The target is an ANR family transcriptional regulator from Vibrio.

Target sequence: MARKYSAYQKYIELAEQAALLERLNEYSEASIYWAEAVVCLLDTRSANLDWAVCRAEFCQHWATRLNVKKEQTHGA

Starting nanobody sequence: QLQLVESGGGLVQAGGSMRLSCAASGSTSDYATGWHRQAPGKQRELVAAISNGRATYDDSVKGRFTISRDNTKNTVYLQMNSLKVEDTAVYYCARLVRLTSLEVYWGQGTQVTVSS

Co-folded model of the target and the binder:
């Protein structure tokens, strides 16, 4: 009980920061926080683990997409 | 084919220090690495996690333990200071290599025993 609560608190701290970074379109950095959140939850069977994976994938997708757009508009 | 090798465990007196290593062979990429521990009769719990230089610690070890990464050696360290008897556990490293399939590799564990 107490150990799961502690991991949940760490997840919340990381998720709040990641969400802030997502709102700022800082997807590369947001994915770092979500990835750390995944590792924090590995000992649990929590829906928060699934959510953190989903958000990390989302953030990595958008970070890659924004880089591709920049390279295409930059030209040679 | 990623293999994780934990090392550095052993017996230490309370108040002492110890450094654990988690070296990866093969792959050089990961998203994040964590140290977890399991004391006898208890569930495995988070100790610390690191992602691209950012670190998070369980409250029970904050200020005493430091997680760090040496990318040139593909190794993550856990420096444990001011060790207490309650830190006695098998310590495991876990490396998150791929998100899409939640690809996580676990080491076999290293025993840390803190005696008074």
């Amino acid at each position: 009980m107490a150990r799961k609560y502690s991991a949940y608190q760490k997840y919340i701290e990381l998720a709040e920061q990641a969400a802030l970074l997502e709102r700022l379109n800082e997807y590369s950095e947001a994915s770092i926080y979500w990835a750390e959140a995944v590792v924090c939850l590995l000992d649990t069977r929590s829906a928060n683990l699934d959510w953190a994976v989903c958000r990390a994938e989302f953030c990595q997708h958008w970070a890659t997409r924004l880089n591709v757009k920049k390279e295409q508009t930059h030209g040679a | 084919q990623l293999q994780l090798v934990e090392s550095g465990g052993g017996l230490v007196q309370a108040g002492g220090s110890m450094r654990l290593s988690c070296a990866a062979s093969g792959s050089t990429s990961d998203y994040a690495t964590g140290w977890h521990r399991q004391a006898p009769g208890k569930q495995r719990e988070l100790v610390a996690a690191i992602s691209n230089g950012r670190a998070t610690y369980d409250d029970s070890v904050k200020g005493r333990f430091t997680i760090s990464r040496d990318n040139t050696k593909n190794t993550v360290y856990l420096q444990m200071n001011s060790l207490k008897v309650e830190d006695t556990a098998v310590y495991y490293c876990a490396r998150l290599v791929r998100l899409t399939s939640l690809e996580v590799y676990w080491g076999q564990g290293t025993q840390v025993t803190v005696s008074s």

All structures and effects on binding described here are computational predictions, not measurements.

## Step 1: A49W and R54N

For the variant carrying A49W and R54N, we'd expect weaker binding than for the starting design, our first baseline. In the binder's CDR2, Ala49 rests against target Val39, while Arg54 touches target Tyr33 and forms a salt bridge with target Glu36. The variant has no reliable modelled placement. Tryptophan may crowd the interface, and neutral asparagine cannot keep a salt bridge, but their effects cannot be separated. Neither change is kept.

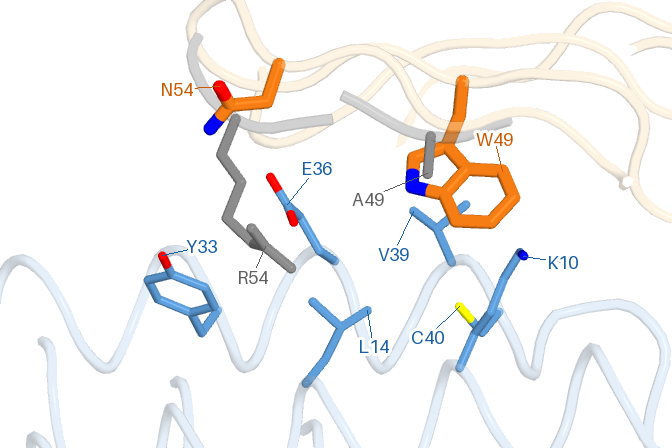
A49W and R54N near target Tyr33, Glu36 and Val39, with old side chains in gray, new ones in orange and target residues in blue. Only one of the repeated predictions is pictured each time, with dashes for its possible hydrogen bonds; the discussion ignores those that don't recur across predictions.

## Step 2: N52D and T100S

The prediction is that N52D and T100S together strengthen binding. In CDR2, Asp52 lies against target Ile32 just as Asn52 does. In CDR3, Ser100 preserves the backbone hydrogen bond between Thr100 and target Glu57. One change adds a negative charge and the other removes a methyl group, yet the contacts stay the same and do not explain the gain. Both changes enter the baseline, with no way to credit either alone.

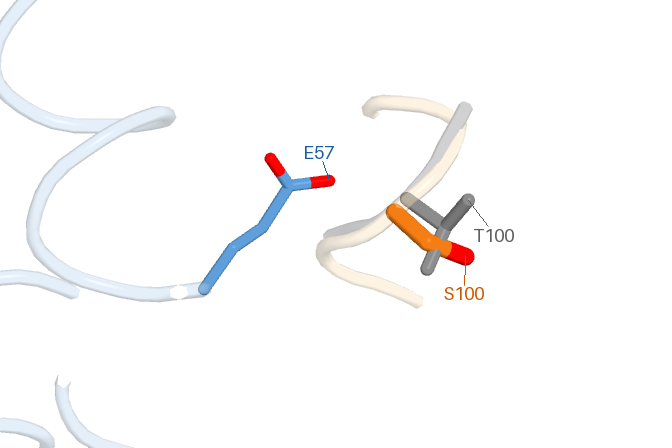
T100S beside target Glu57.

## Step 3: D58N

The model's output for D58N is impaired binding to the target. Asp58, in the binder's CDR2, forms a hydrogen bond with target Ser6, whereas Asn58 only grazes that serine. The two side chains are nearly the same size, so the likely difference is chemical: a charged carboxylate generally accepts a stronger hydrogen bond from a hydroxyl than a neutral amide does. The baseline keeps Asp58.

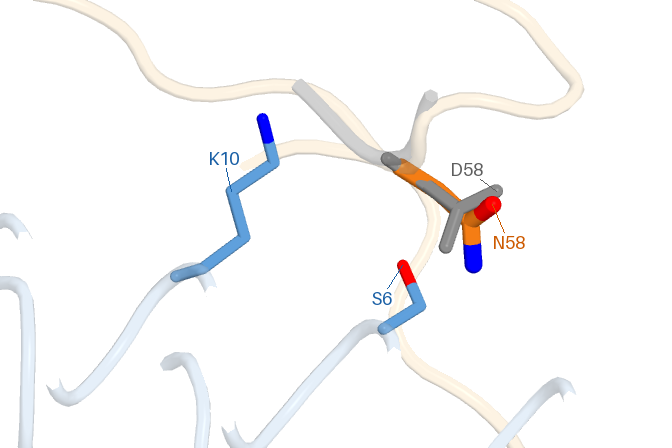
D58N with target Ser6 and Lys10.

## Step 4: S51W

In the calculations, S51W appears to compromise binding severely. Ser51 of CDR2 sits against target Glu36 and forms a hydrogen bond with it, a good role for a small hydroxyl group. With Trp51, the binder finds no convincing position on the target. The bulky indole probably cannot fit where serine does, and the hydroxyl is lost as well. The change is dropped.

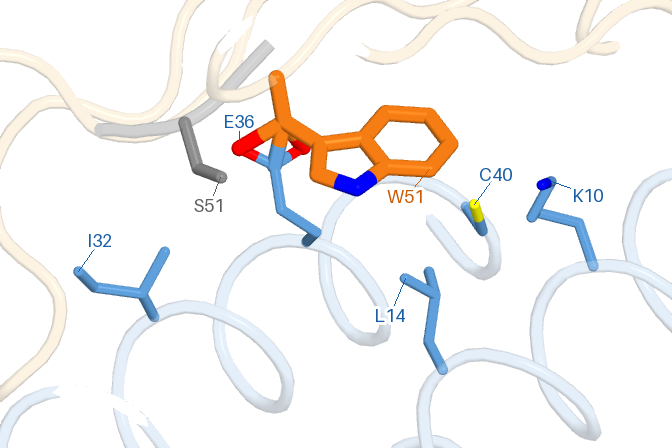
S51W with target Ile32, Glu36 and Cys40 among the surrounding residues.

## Step 5: A32Y and S51H

Consider A32Y with S51H. Relative to the baseline, predicted affinity is sharply lowered. Ala32 of CDR1 nestles against target Ala35 and Val39, and the binder's Ser51 bonds to target Glu36 on the same helix. The variant's placement is too uncertain to assign new contacts. Both changes put rings where small side chains meet the helix, so either could obstruct it. The baseline stands.

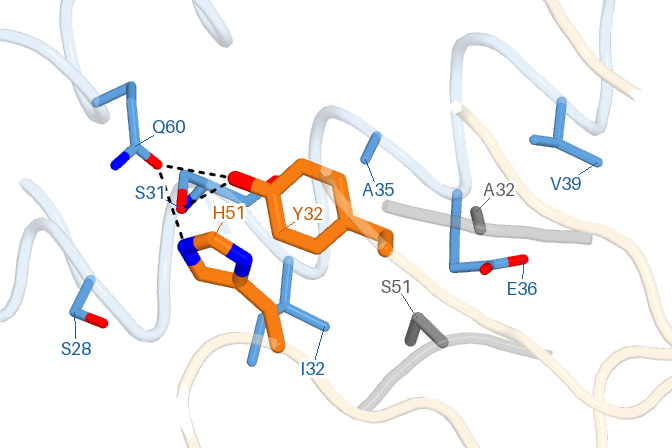
A32Y and S51H near target Ile32, Ala35, Glu36 and Val39.

## Step 6: T33I

Against the target, the T33I form is predicted to perform on a par with the baseline. Thr33 of CDR1 makes only glancing contact with target Val39, and so does Ile33. A more hydrophobic side chain helps mainly when it becomes buried, and this one seems to gain little burial against the target. Thr33 stays.

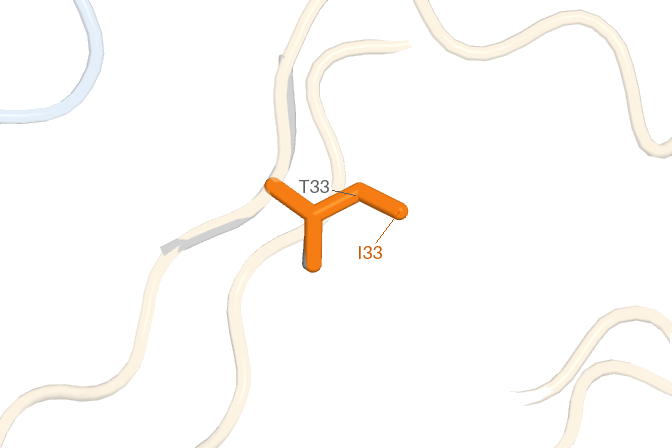
T33I, with no target residue near enough to be drawn.

## Step 7: G34E and L102D

For the variant with G34E and L102D, we'd expect binding to be far weaker than the baseline's. Gly34 of CDR1 just brushes target Val39, and Leu102 of CDR3 leans on target Val53. No dependable complex emerges for the variant. Each change brings a carboxylate toward a nonpolar residue, where shedding water is costly, so either or both may be responsible. Neither is carried forward.

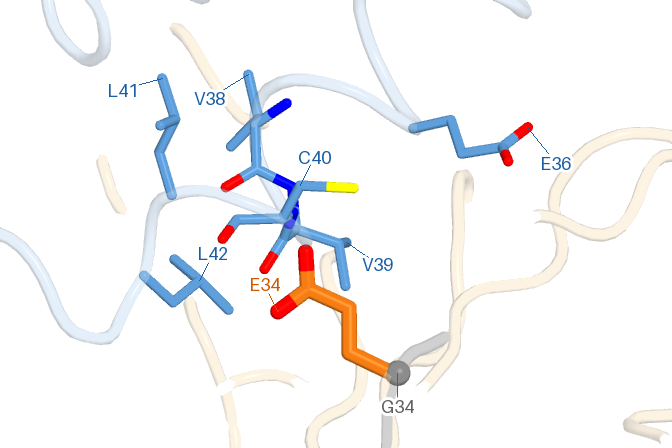
G34E, with the variant laid onto the baseline's pose near target Val38, Val39, Cys40 and Leu42.

## Step 8: D58S

Our computed guess is that D58S weakens binding. The hydrogen bond from the binder's Asp58 to target Ser6 disappears, and Ser58 scarcely reaches target Ser6 and Lys10. Serine can form hydrogen bonds, but it is shorter and uncharged. Taken with D58N, this suggests that polarity alone is insufficient and the carboxylate itself matters. Asp58 remains.

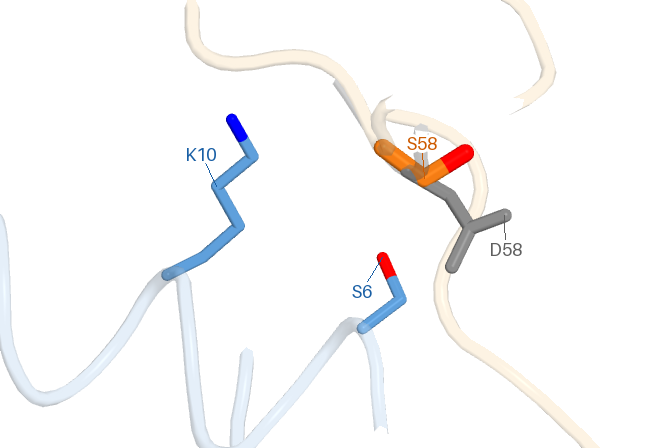
D58S next to target Ser6 and Lys10.

## Step 9: A32Y

Modelling A32Y alone gives greatly impaired binding. The methyl group of the binder's Ala32 fits against target Ala35 and Val39, while the tyrosine variant cannot be placed with confidence. This change is therefore enough to cause a large loss like that in step 5, probably through crowding, although that does not show S51H to be harmless. The baseline keeps Ala32.

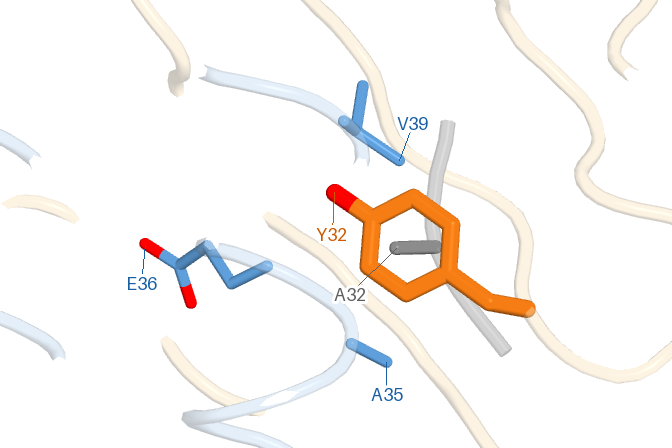
A32Y facing target Ala35, Glu36 and Val39.

## Step 10: A32R and A49I

As modelled, A32R with A49I appears to compromise binding badly. The binder's Ala32 and Ala49 both touch target Val39, and replacing them leaves no trustworthy arrangement of the complex. A long, charged arginine seems ill suited to the close nonpolar contact at position 32, but the branched isoleucine may also contribute. The pair is discarded.

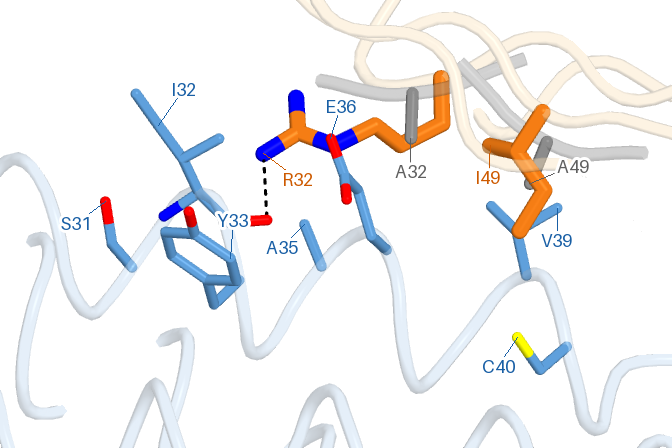
A32R and A49I around target Ala35, Glu36, Val39 and Cys40.

## Step 11: G34I

Take G34I. Computed affinity falls far below the baseline's. The binder's Gly34 has only marginal contact with target Val39, yet the Ile34 variant has no well-defined binding position. Glycine may be valuable for the space it leaves or the backbone shape it permits. Either reading also fits step 7, and shows how a residue with little contact could still be hard to replace. Gly34 is retained.

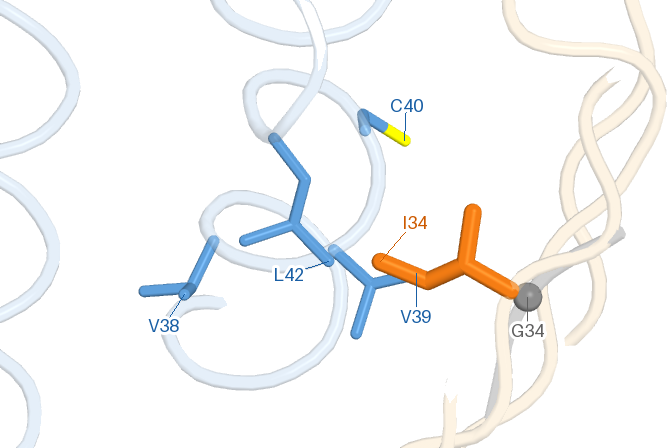
G34I, with the variant superimposed on the baseline's pose beside target Val38, Val39, Cys40 and Leu42.

## Step 12: S51H

Against the target, the S51H form is expected to perform far worse than the baseline. The binder's Ser51 forms a hydrogen bond with target Glu36, but with His51 the model settles on no credible complex. Histidine can also donate hydrogen bonds, so its size is the likelier problem, as with tryptophan. Each change from step 5 thus causes a large predicted loss by itself. Ser51 stays.

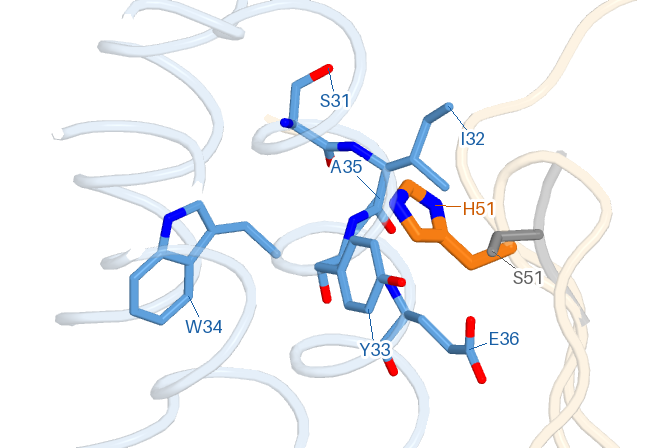
S51H, with the variant laid onto the baseline's pose near target Ile32, Tyr33, Ala35 and Glu36.

## Step 13: A49F

For the A49F variant, we'd expect binding about equal to the baseline's. Where the binder's Ala49 touches target Val39, Phe49 also reaches target Glu36 and Cys40. Elsewhere, binder Tyr31 meets target Ala35, binder His36 meets target Leu42, and binder Asp59 gains a backbone hydrogen bond with target Ser6.

In exchange, binder Ala32 loses its contacts with target Ala35 and Val39, and His36 loses its hydrogen bond to that valine's backbone. A ring can apparently fit at position 49, but the gains and losses seem to cancel. The baseline keeps Ala49.

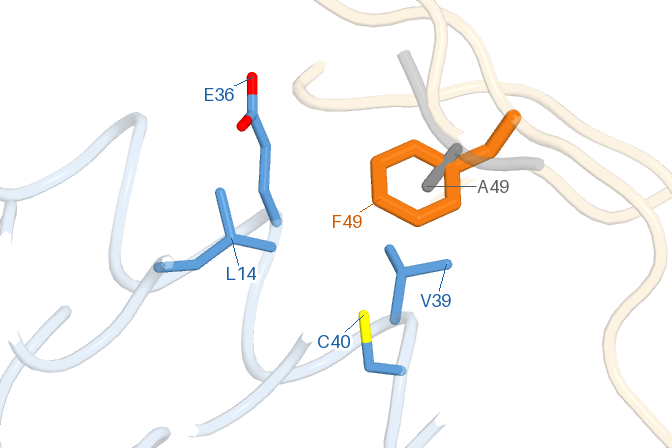
A49F with target Leu14, Glu36, Val39 and Cys40.

## Step 14: L102I

The prediction is that L102I strengthens binding. Leu102 of CDR3 contacts target Val53; Ile102 keeps that contact, also lies against target Glu57 and forms a backbone hydrogen bond with it. Binder Asp58 gains a salt bridge with target Arg3. Meanwhile, binder Ser100 gives up its backbone bond to target Glu57, and binder Ala49 and Leu99 ease away from target Val39 and Ala56, respectively.

Isoleucine stays hydrophobic but branches closer to the backbone, which may seat the loop better against this helix. L102I joins the baseline.

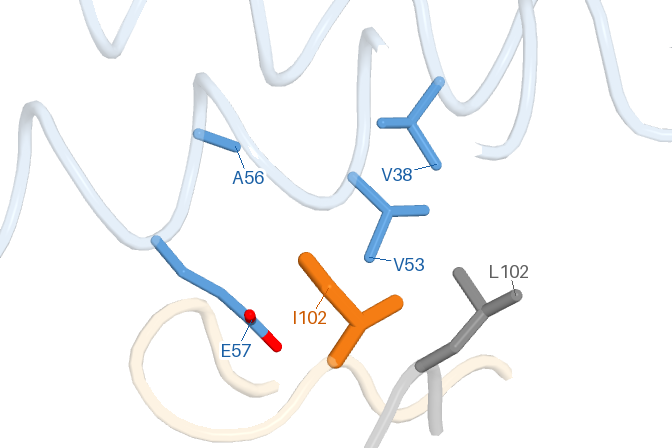
L102I with target Val38, Val53, Ala56 and Glu57.

## Step 15: A49K

The model returns severely impaired binding for A49K. In the current baseline, binder Ala49 only skims target Glu36, Val39 and Cys40, and the lysine variant has no reliable placement. Since phenylalanine is tolerated here, size alone is a poor explanation. More plausibly, lysine's charge would be buried without pairing well with the nearby glutamate. The change is dropped.

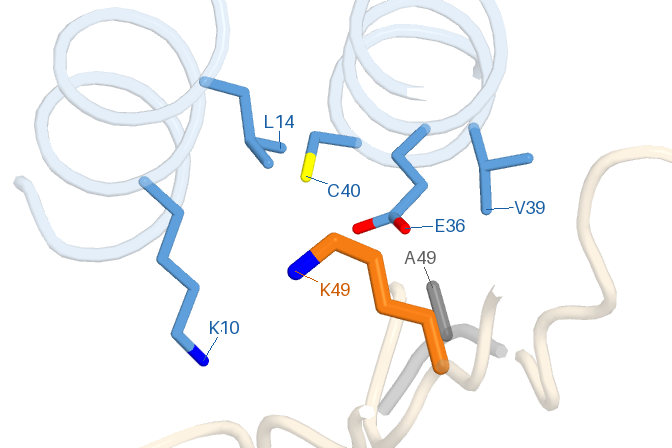
A49K near target Lys10, Glu36, Val39 and Cys40.

## Step 16: G53V

By the calculations, G53V appears to boost binding. Gly53 of CDR2 has no consistent target contact, whereas the binder's new Val53 rests on target Ile32 and Tyr33. Nearby contacts shift: binder Tyr31 takes over from Asp52 against target Ile32, binder Ala32 and Ala49 settle against target Glu36, and binder Arg54 stops packing against target Tyr33 and Glu36. Covering a hydrophobic patch with a compact nonpolar side chain is the likely benefit. G53V is carried forward.

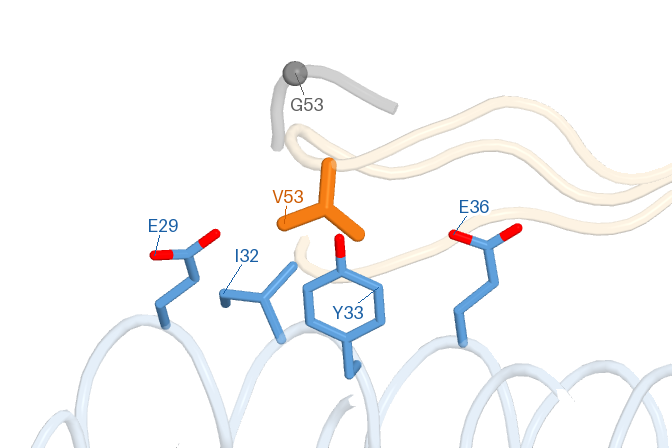
G53V with target Glu29, Ile32, Tyr33 and Glu36.

## Step 17: A32M

Consider A32M. Relative to the baseline, modelled affinity is much lower. The binder's Met32 touches target Ala35, Glu36 and Val39, just as Ala32 does. However, binder His36 loses its hydrogen bond to the backbone of target Val39, and binder Ala49 loses its packing against target Glu36. Binder Tyr31 shifts from target Ile32 to Ala35 and Gln60, while binder Leu46 gains contact with target Val39.

The longer side chain may wedge the surfaces out of their close fit, consistent with the tyrosine and arginine variants. Ala32 remains.

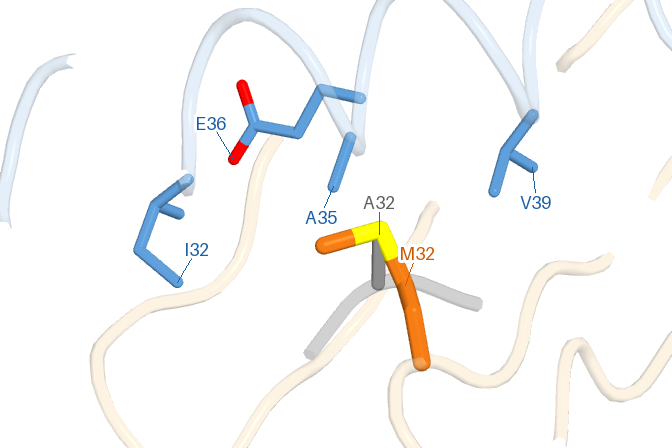
A32M facing target Ile32, Ala35, Glu36 and Val39.

## Step 18: R54W

Against the target, the R54W form is predicted to perform far worse than the baseline. By now, the binder's Arg54 forms a salt bridge with target Glu13 and lies against target Leu14. Trp54 instead contacts target Ile32, Ala35, Glu36 and Val39, a surface that other binder residues cover in the baseline. This suggests a shifted binding arrangement whose new packing cannot make up for the lost charge pair and fit. Arg54 is kept.

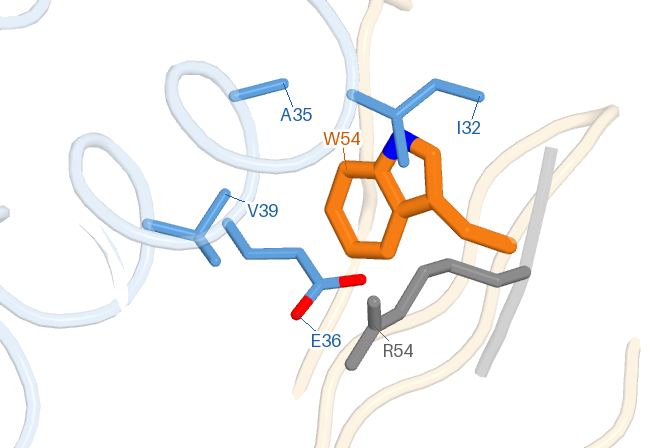
R54W, with the old binder laid onto the new pose near target Ile32, Ala35, Glu36 and Val39.

## The final design

The best design of the series is the baseline from step 16. It carries N52D, G53V, T100S and L102I, and is predicted to bind far better than the start, with a confidently modelled interface.

Final sequence: QLQLVESGGGLVQAGGSMRLSCAASGSTSDYATGWHRQAPGKQRELVAAISDVRATYDDSVKGRFTISRDNTKNTVYLQMNSLKVEDTAVYYCARLVRLSSIEVYWGQGTQVTVSS

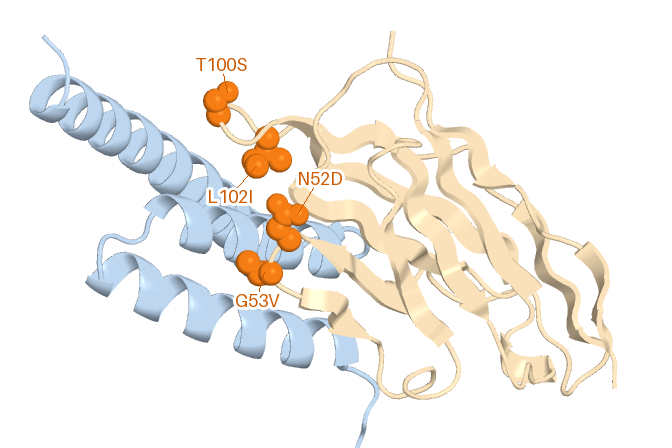
The whole final complex, with the target in pale blue, the binder in pale orange and side chains that differ from the start as orange spheres.

## What this target wants from a binder

The predictions favor a close fit along the target's helical stretch from Ile32 to Leu42. On the binder, that means small residues at Ala32 and Gly34, a small hydrogen bond donor at Ser51 for target Glu36, and a compact hydrophobic Val53 over target Ile32 and Tyr33. In CDR3, they favor isoleucine over leucine at position 102, against target Val53, Ala56 and Glu57.

They also favor keeping the binder's charged partners: Arg54 for target Glu13 and Asp58 for target Ser6. Other contacts support the modelled interface but go untested here. Binder His36, Arg44 and Leu46 engage target Asp43, binder Thr56 bonds to target Glu36, and binder Asp59 pairs with target Lys10. The binder's nonpolar Leu96, Val104 and Trp106 cover the patch formed by target Val38, Val39 and Leu42.

The changes to avoid, by these predictions, are bulky residues at binder positions 32, 34 and 51, lysine at 49, tryptophan at 54 and neutral polar substitutes at 58. Extra contact from a larger side chain is worth having only when it outweighs what it displaces.